Side-chain swaps in an antibody Fv against an ArnR1-like protein

The target was an archaeal ArnR1-like winged helix-turn-helix domain-containing protein.

Target sequence (possibly a single domain; residues unprefixed): MTKSYRSKIRILVDMMRTIKREGSDGVGPTKILYGANLSHDRLTEYLEELMKKNLILENDIDENRRIYSLTEKGREFLQEFKKIERFSEAFGIEV

Starting Fv (heavy residues H:, light residues L:, numbered sequentially along each chain): VH: QVQLVQSGAEVKKPGASVKVSCKAFGYTFTKYSIHWVRQAPGQGLEWVGWINPNNGGTNYAQKFQGRVTMTRDTSISTAYMELSRLRSDDTAVYYCARAPYVQDLFDIWGQGTMVTVSS VL: DIQMTQSPSSVSASVGDRVTIACRASESVDLDLNWYQQRPGKAPQLLIYAASLLHSGVPSRFSGSGSGTDFTLTINSLQPEDFATYYCQQEERSPLTFGGGTKLEIK

This is the structural model for those sequences.
Amino acid sequence: MTKSYRSKIRILVDMMRTIKREGSDGVGPTKILYGANLSHDRLTEYLEELMKKNLILENDIDENRRIYSLTEKGREFLQEFKKIERFSEAFGIEV
Amino acid sequence: QVQLVQSGAEVKKPGASVKVSCKAFGYTFTKYSIHWVRQAPGQGLEWVGWINPNNGGTNYAQKFQGRVTMTRDTSISTAYMELSRLRSDDTAVYYCARAPYVQDLFDIWGQGTMVTVSS
Amino acid sequence: DIQMTQSPSSVSASVGDRVTIACRASESVDLDLNWYQQRPGKAPQLLIYAASLLHSGVPSRFSGSGSGTDFTLTINSLQPEDFATYYCQQEERSPLTFGGGTKLEIK
């Protein structure tokens, strides 16, 4: 059982921020794992969910390499989440 | 109290390597990222890269790729930056700085380590 | 890379004045913009994050505004201890980049 101190939405946002931050050409799963501080089980599950929601895209570079990038919807989601964070911080409440 | 304490000043010849340490006090070392930022004399700030102390993951600015290695020892709450194949334009104060998780704002800085590269 | 341009490079002002420092990004950084103060011989210190939020302990005479590509740092009622160099920094995308700095000199 994986211990978690973050809400699900926080973990998903951290993954998307890692993808945004790490490059315009896309980001491999290992960089997402390390950047978003995830377990392998959580990584697989949440990448699948983000793809289902059309927040990220998966591209197969070859049979052994996959990269992920944000969709336009994913970028918009992060922009709106930042506004929520700023609002919450103004009241001393952590999201 | 929360602070980052760095190793002392270094004087090196071109072609040598330097390893700077950054010891964390007063917080859970593995809960924050550690970034390295340098400042050449009389100049601005330049980002070198970062390490996730929890899992050892790193990301380096392309300019330093192949010359920099960032590591950590969680048992002593210490991060390290090693820069190899030094040249005179690597002369700078090297800072370590703490950032909240996946937010690259630097809320705590080390005091800086002067690295002088001269022939 | 996202280039950050600060203006002016230096400014001289009197105690009590209002000072405004500009920072422009070469492409949108949304609200991912931070400001630092560096006093001579010292490490930088965080002043403002998320474009407009004051870091703990920062006097209310400091304020930040802007989004996208254009940002400002404002110091109201300038005090002698505000003599320093100010840097903006984007955290939208790696490599993280800083503005060139604005040196504030107090008469």

Nothing was measured experimentally; all structures and binding effects are computational predictions.

(1) Introduced into the starting Fv, H:Q103→L/L:R93→N gave a predicted affinity that was severely compromised. H:Q103 in CDR-H3 had only grazed target R10, R17 and E85, and L:R93 in CDR-L3 had brushed K20 and R21. The candidate could not be placed reliably on the target. Leucine may have been a poor match for such charged surroundings, but these faint contacts did not explain so large a loss. The starting Fv remained the current lead.

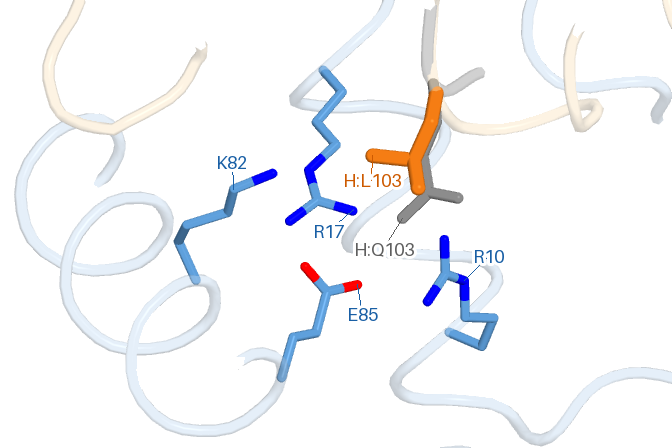
H:Q103→L overlaid on the lead's pose near R10, R17, K82 and E85, with the old side chain gray, the new one orange and target residues blue. Dashes in these pictures mark polar contacts in a single prediction; only those that persist from model to model count as bonds in the text.

(2) H:N55→R was a major setback for predicted binding and was discarded. In CDR-H2, the asparagine had hydrogen-bonded to the backbone of target Y34 and rested against that residue. No dependable binding mode emerged with arginine, whose long, charged side chain probably could not fit so close to the target backbone.

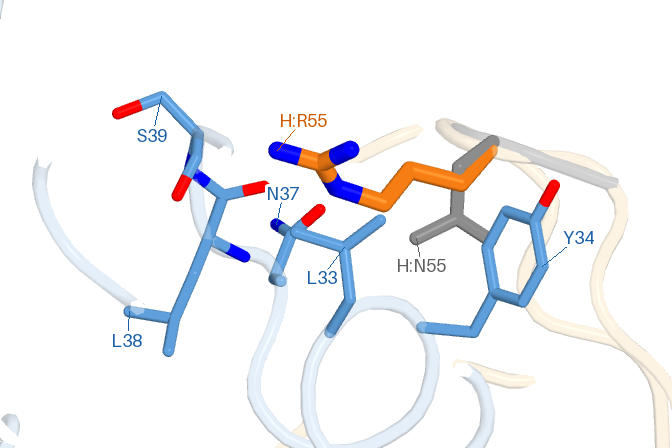
H:N55→R overlaid on the lead's pose, with target L33, Y34 and N37.

(3) H:G57→T made computed binding far weaker, and the current lead stood. This CDR-H2 glycine had made only glancing contact with target Y34, and the threonine candidate's position was uncertain. A branched side chain may have crowded Y34, or the loop may have needed a backbone shape that glycine adopts more readily.

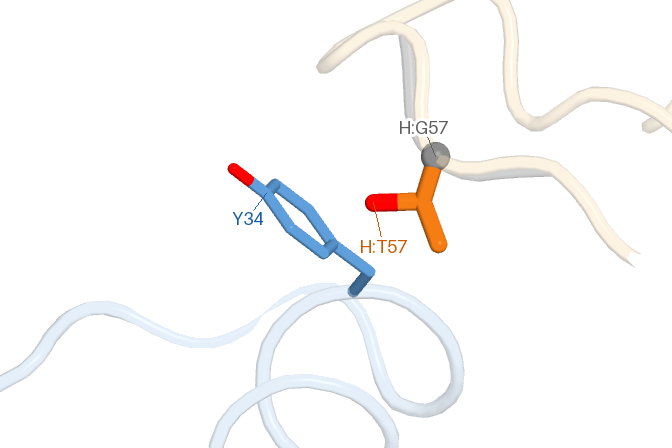
H:G57→T overlaid on the lead's pose beside target Y34.

(4) Were L:S52→R adopted, the target was expected to be held more weakly, so serine was kept. This CDR-L2 residue had formed a hydrogen bond with target R86. The new contacts could not be established, but replacing a small hydroxyl-bearing side chain with a bulky cation plausibly brought repulsion from R86.

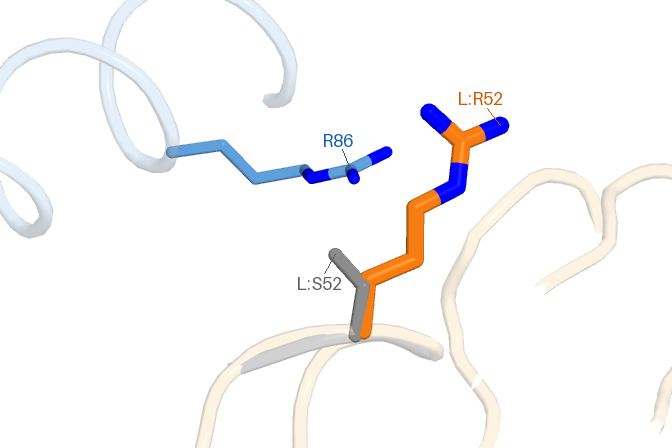
L:S52→R overlaid on the lead's pose beside target R86.

(5) With H:Y101→K/H:V102→K, modelled binding suffered badly, and the pair was dropped. In CDR-H3, H:Y101 had lain against target N37, and H:V102 against D14 and R17. The candidate yielded no trustworthy complex. Although D14 offered an acidic partner, two lysines may have disrupted the packing and put too much positive charge near R17; their separate effects were unknown.

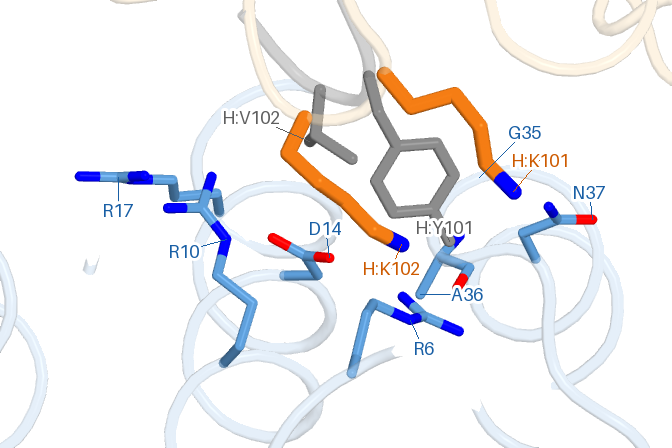
H:Y101→K/H:V102→K overlaid on the lead's pose, with target R10, D14, R17 and N37.

(6) Against the current lead, H:D104→I/L:R93→Q was predicted to leave the Fv a much poorer binder, and it was rejected. H:D104 in CDR-H3 had formed a salt bridge with target R21, whereas L:R93 had scarcely reached K20 and R21. The candidate's arrangement was unresolved. A bulky hydrophobic group beside the charge of R21 was one possible cause. Loss of L:R93, shared with candidate 1, was another, but neither swap was isolated.

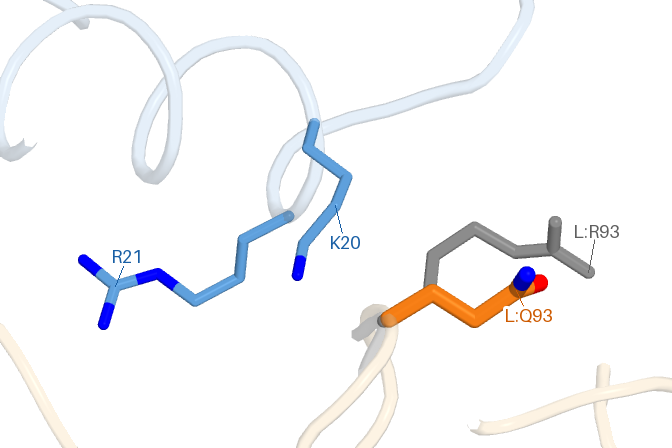
L:R93→Q overlaid on the lead's pose, with target K20 and R21.

(7) Introduced into the binder, H:N59→R gave a sharply reduced computed affinity and was not retained. The CDR-H2 asparagine had hydrogen-bonded to target E22. Arginine could in principle pair with that glutamate, yet no convincing complex was obtained. Its extra length, or its charge near the adjacent R21, may have outweighed any attraction.

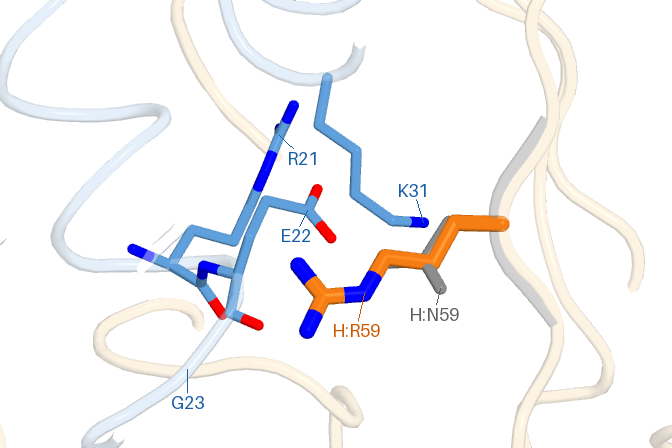
H:N59→R overlaid on the lead's pose, with target R21, E22 and K31.

(8) H:W50→R/H:N54→Q was a large setback for modelled binding, leaving the current lead in place. Within CDR-H2, H:W50 had packed against target R21, and H:N54 had both touched and hydrogen-bonded to N37. Contacts for the replacements could not be assigned. Exchanging an aromatic surface beside R21 for a like charge seemed unfavorable, although the longer glutamine might also have spoiled the bond to N37.

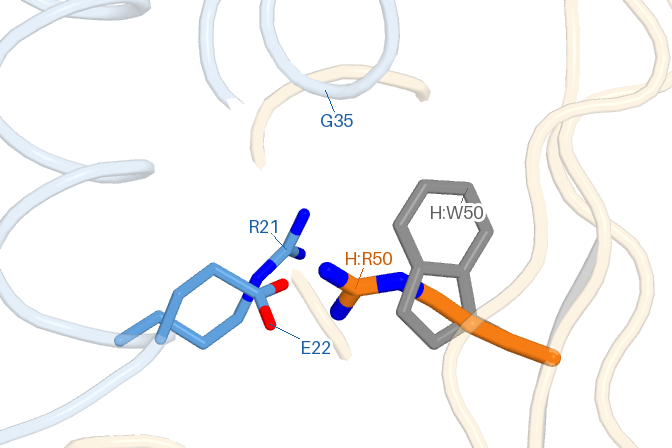
H:W50→R overlaid on the lead's pose, with target R21, E22 and G35.

(9) L:A50→V/L:S94→I made predicted binding essentially no different. In CDR-L2, L:A50 had sat against target R86, while the valine only skimmed Q79 and K82. In CDR-L3, L:I94 kept the serine's backbone-to-backbone hydrogen bond with R21 and added packing against E22. The Fv shifted on the target, gaining a salt bridge from H:K31 to E94, a backbone hydrogen bond from H:V102 to R17, and packing of H:Q103 against K82. It lost the hydrogen bonds from H:N52 to the Y34 backbone and from H:N59 to E22, along with the packing of H:N55 against Y34. Gains and losses apparently balanced, and the swaps were not carried forward.

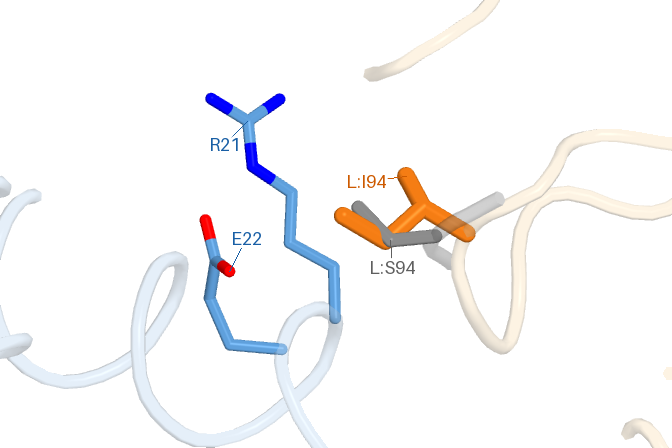
L:S94→I with target R21 and E22.

(10) Were H:N55→S/H:D104→G adopted, the target was expected to be held about equally tightly. Serine preserved both the hydrogen bond to the Y34 backbone and the packing there, suggesting that a small polar residue sufficed where arginine had not. Glycine gave up the salt bridge and hardly contacted R21. Elsewhere, H:Q103 gained a backbone hydrogen bond to R21, L:R93 settled against S24, and L:Y49 lost its hydrogen bond to E89. The salt bridge thus appeared dispensable in this setting, so its loss alone was unlikely to explain candidate 6. The current lead was unchanged.

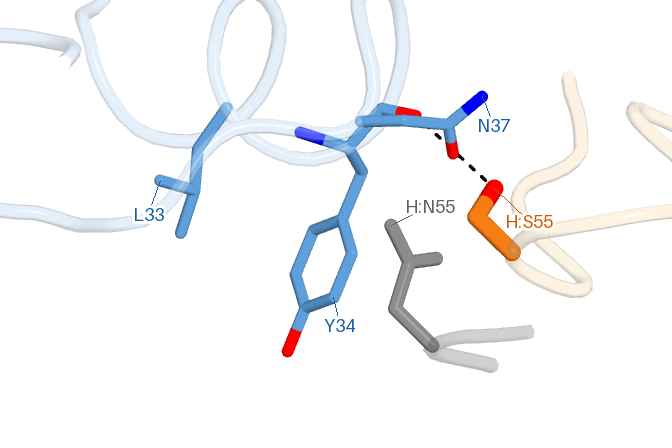
H:N55→S with target L33, Y34 and N37.

(11) With H:K31→H/H:Q103→Y, computed binding suffered, and neither swap was kept. H:K31 in CDR-H1 had made no consistent target contact in the current lead, and H:Q103 had only marginal ones with R10, R17 and E85. The candidate's placement was doubtful, and the contacts offered no clear explanation. As in candidate 1, a less polar residue had replaced H:Q103, but again alongside another swap.

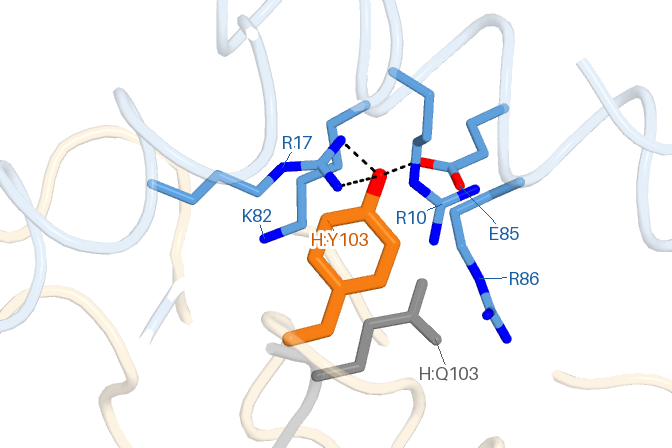
H:Q103→Y with target R10, R17, K82, E85 and R86.

(12) Against the current lead, H:Y101→F/L:E92→Q was predicted to leave the Fv a better binder. In CDR-L3, glutamine replaced the glutamate's salt bridge to target K20 with a hydrogen bond and kept the packing. H:F101, lacking the tyrosine hydroxyl, retained only slight contact with N37. Target E22 gained a hydrogen bond from H:W50 and packing from H:N59. Those additions, or a lower cost of shedding water from the two less polar side chains, may have produced the gain, though neither swap could be credited alone. This candidate became the current lead.

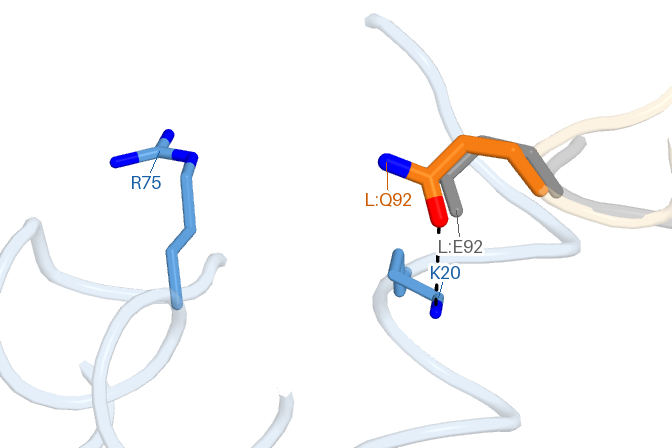
L:E92→Q with target K20 and R75.

(13) Introduced into that lead, L:Y49→R gave an improved predicted affinity. At this framework position next to CDR-L2, a hydrogen bond from tyrosine to target E89 became a salt bridge from arginine. L:E91 also gained a salt bridge with K82, while H:W50 lost its hydrogen bond to E22. The added positive charge probably helped because it reached an acidic partner on an otherwise largely basic stretch of helix. The swap was carried forward with the previous two.

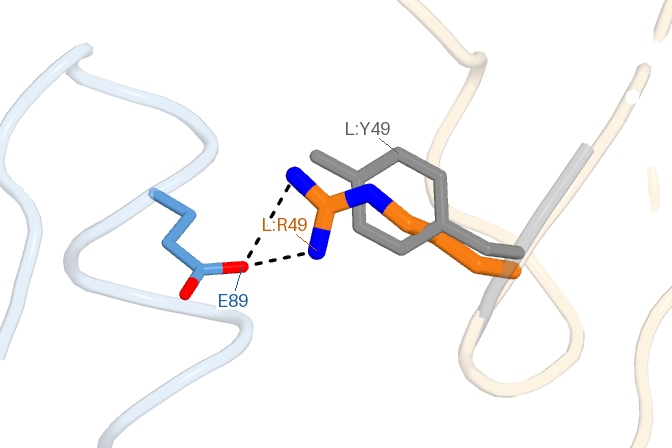
L:Y49→R with target E89.

(14) H:N52→F/L:E91→D was a severe setback for modelled binding and was rejected. H:N52 in CDR-H2 had hydrogen-bonded to target N37 and the Y34 backbone; phenylalanine could make neither bond and merely leaned on N37. In CDR-L3, the shorter L:D91 kept the salt bridge with K82. New packing appeared from H:F101 to D14 and A36 and from H:V102 to R21. However, L:D30 lost its hydrogen bond to Q79, and L:L31 and L:L53 lost packing against K82 and A90, respectively. The missing H:N52 bonds were a plausible cause, but the aspartate might also have pulled the light chain out of position.

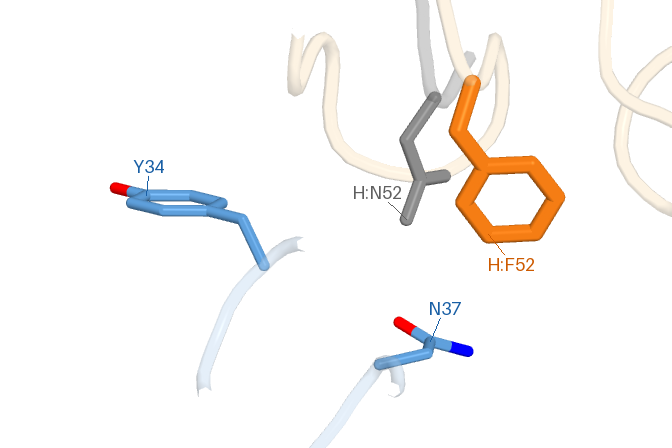
H:N52→F with target Y34 and N37.

(15) L:D30→R/L:L31→G made predicted binding much weaker and was set aside. In CDR-L1, L:D30 had hydrogen-bonded to and rested on target Q79, while L:L31 had lain against K82 and R86. No reliable geometry was found for the candidate. Arginine presumably faced repulsion from this basic helix, while glycine removed the leucine's packing surface and may have loosened the loop. Either could have contributed.

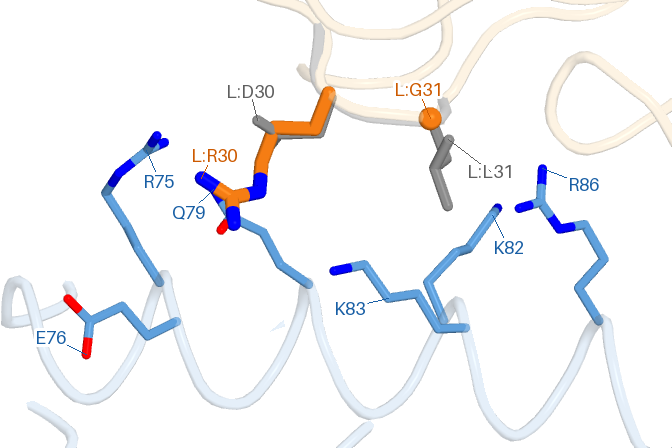
L:D30→R/L:L31→G overlaid on the lead's pose, with target R75, Q79, K82, K83 and R86.

The best design overall was candidate 13, carrying H:Y101→F/L:Y49→R/L:E92→Q. It was predicted to bind far better than the starting Fv, and its interface was modelled with moderate confidence.

Final sequence: VH: QVQLVQSGAEVKKPGASVKVSCKAFGYTFTKYSIHWVRQAPGQGLEWVGWINPNNGGTNYAQKFQGRVTMTRDTSISTAYMELSRLRSDDTAVYYCARAPFVQDLFDIWGQGTMVTVSS VL: DIQMTQSPSSVSASVGDRVTIACRASESVDLDLNWYQQRPGKAPQLLIRAASLLHSGVPSRFSGSGSGTDFTLTINSLQPEDFATYYCQQEQRSPLTFGGGTKLEIK

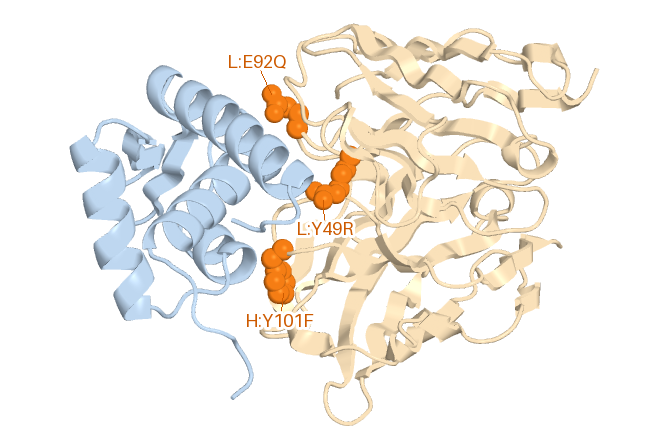
The whole final complex, with the target pale blue, the binder pale orange and the side chains from H:Y101→F/L:Y49→R/L:E92→Q as orange spheres.

The predictions favored a light chain matched to the target's local charges: acidic L:D32 against K20 and K82, acidic L:E91 against K82, and basic L:R49 against E89. Aliphatic L:L31, L:A50 and L:L53 packed around R86, while polar L:D30, L:S52 and L:Q92 hydrogen-bonded to Q79, R86 and K20, respectively. L:Q92 was favored jointly with H:F101. L:S94 bound R21 through its backbone, a contact that isoleucine preserved.

In the heavy chain, the predictions favored compact hydrogen-bonding residues at H:N52, H:N54 and H:N55 for N37 and the Y34 backbone, and at H:N59 for E22. They also favored keeping H:G57, aromatic H:W50 against R21, and small, hydrophobic H:V102 against D14, R17 and T18. H:D104 paired with R21, although glycine was tolerated there alongside H:S55. They argued against arginine in place of the short polar H:N55, H:N59 or L:S52, and against threonine at H:G57. On the less direct evidence of paired swaps, they also disfavored new positive charge near R17, R21 or K82, and bulky hydrophobic residues at H:N52, H:Q103 or H:D104.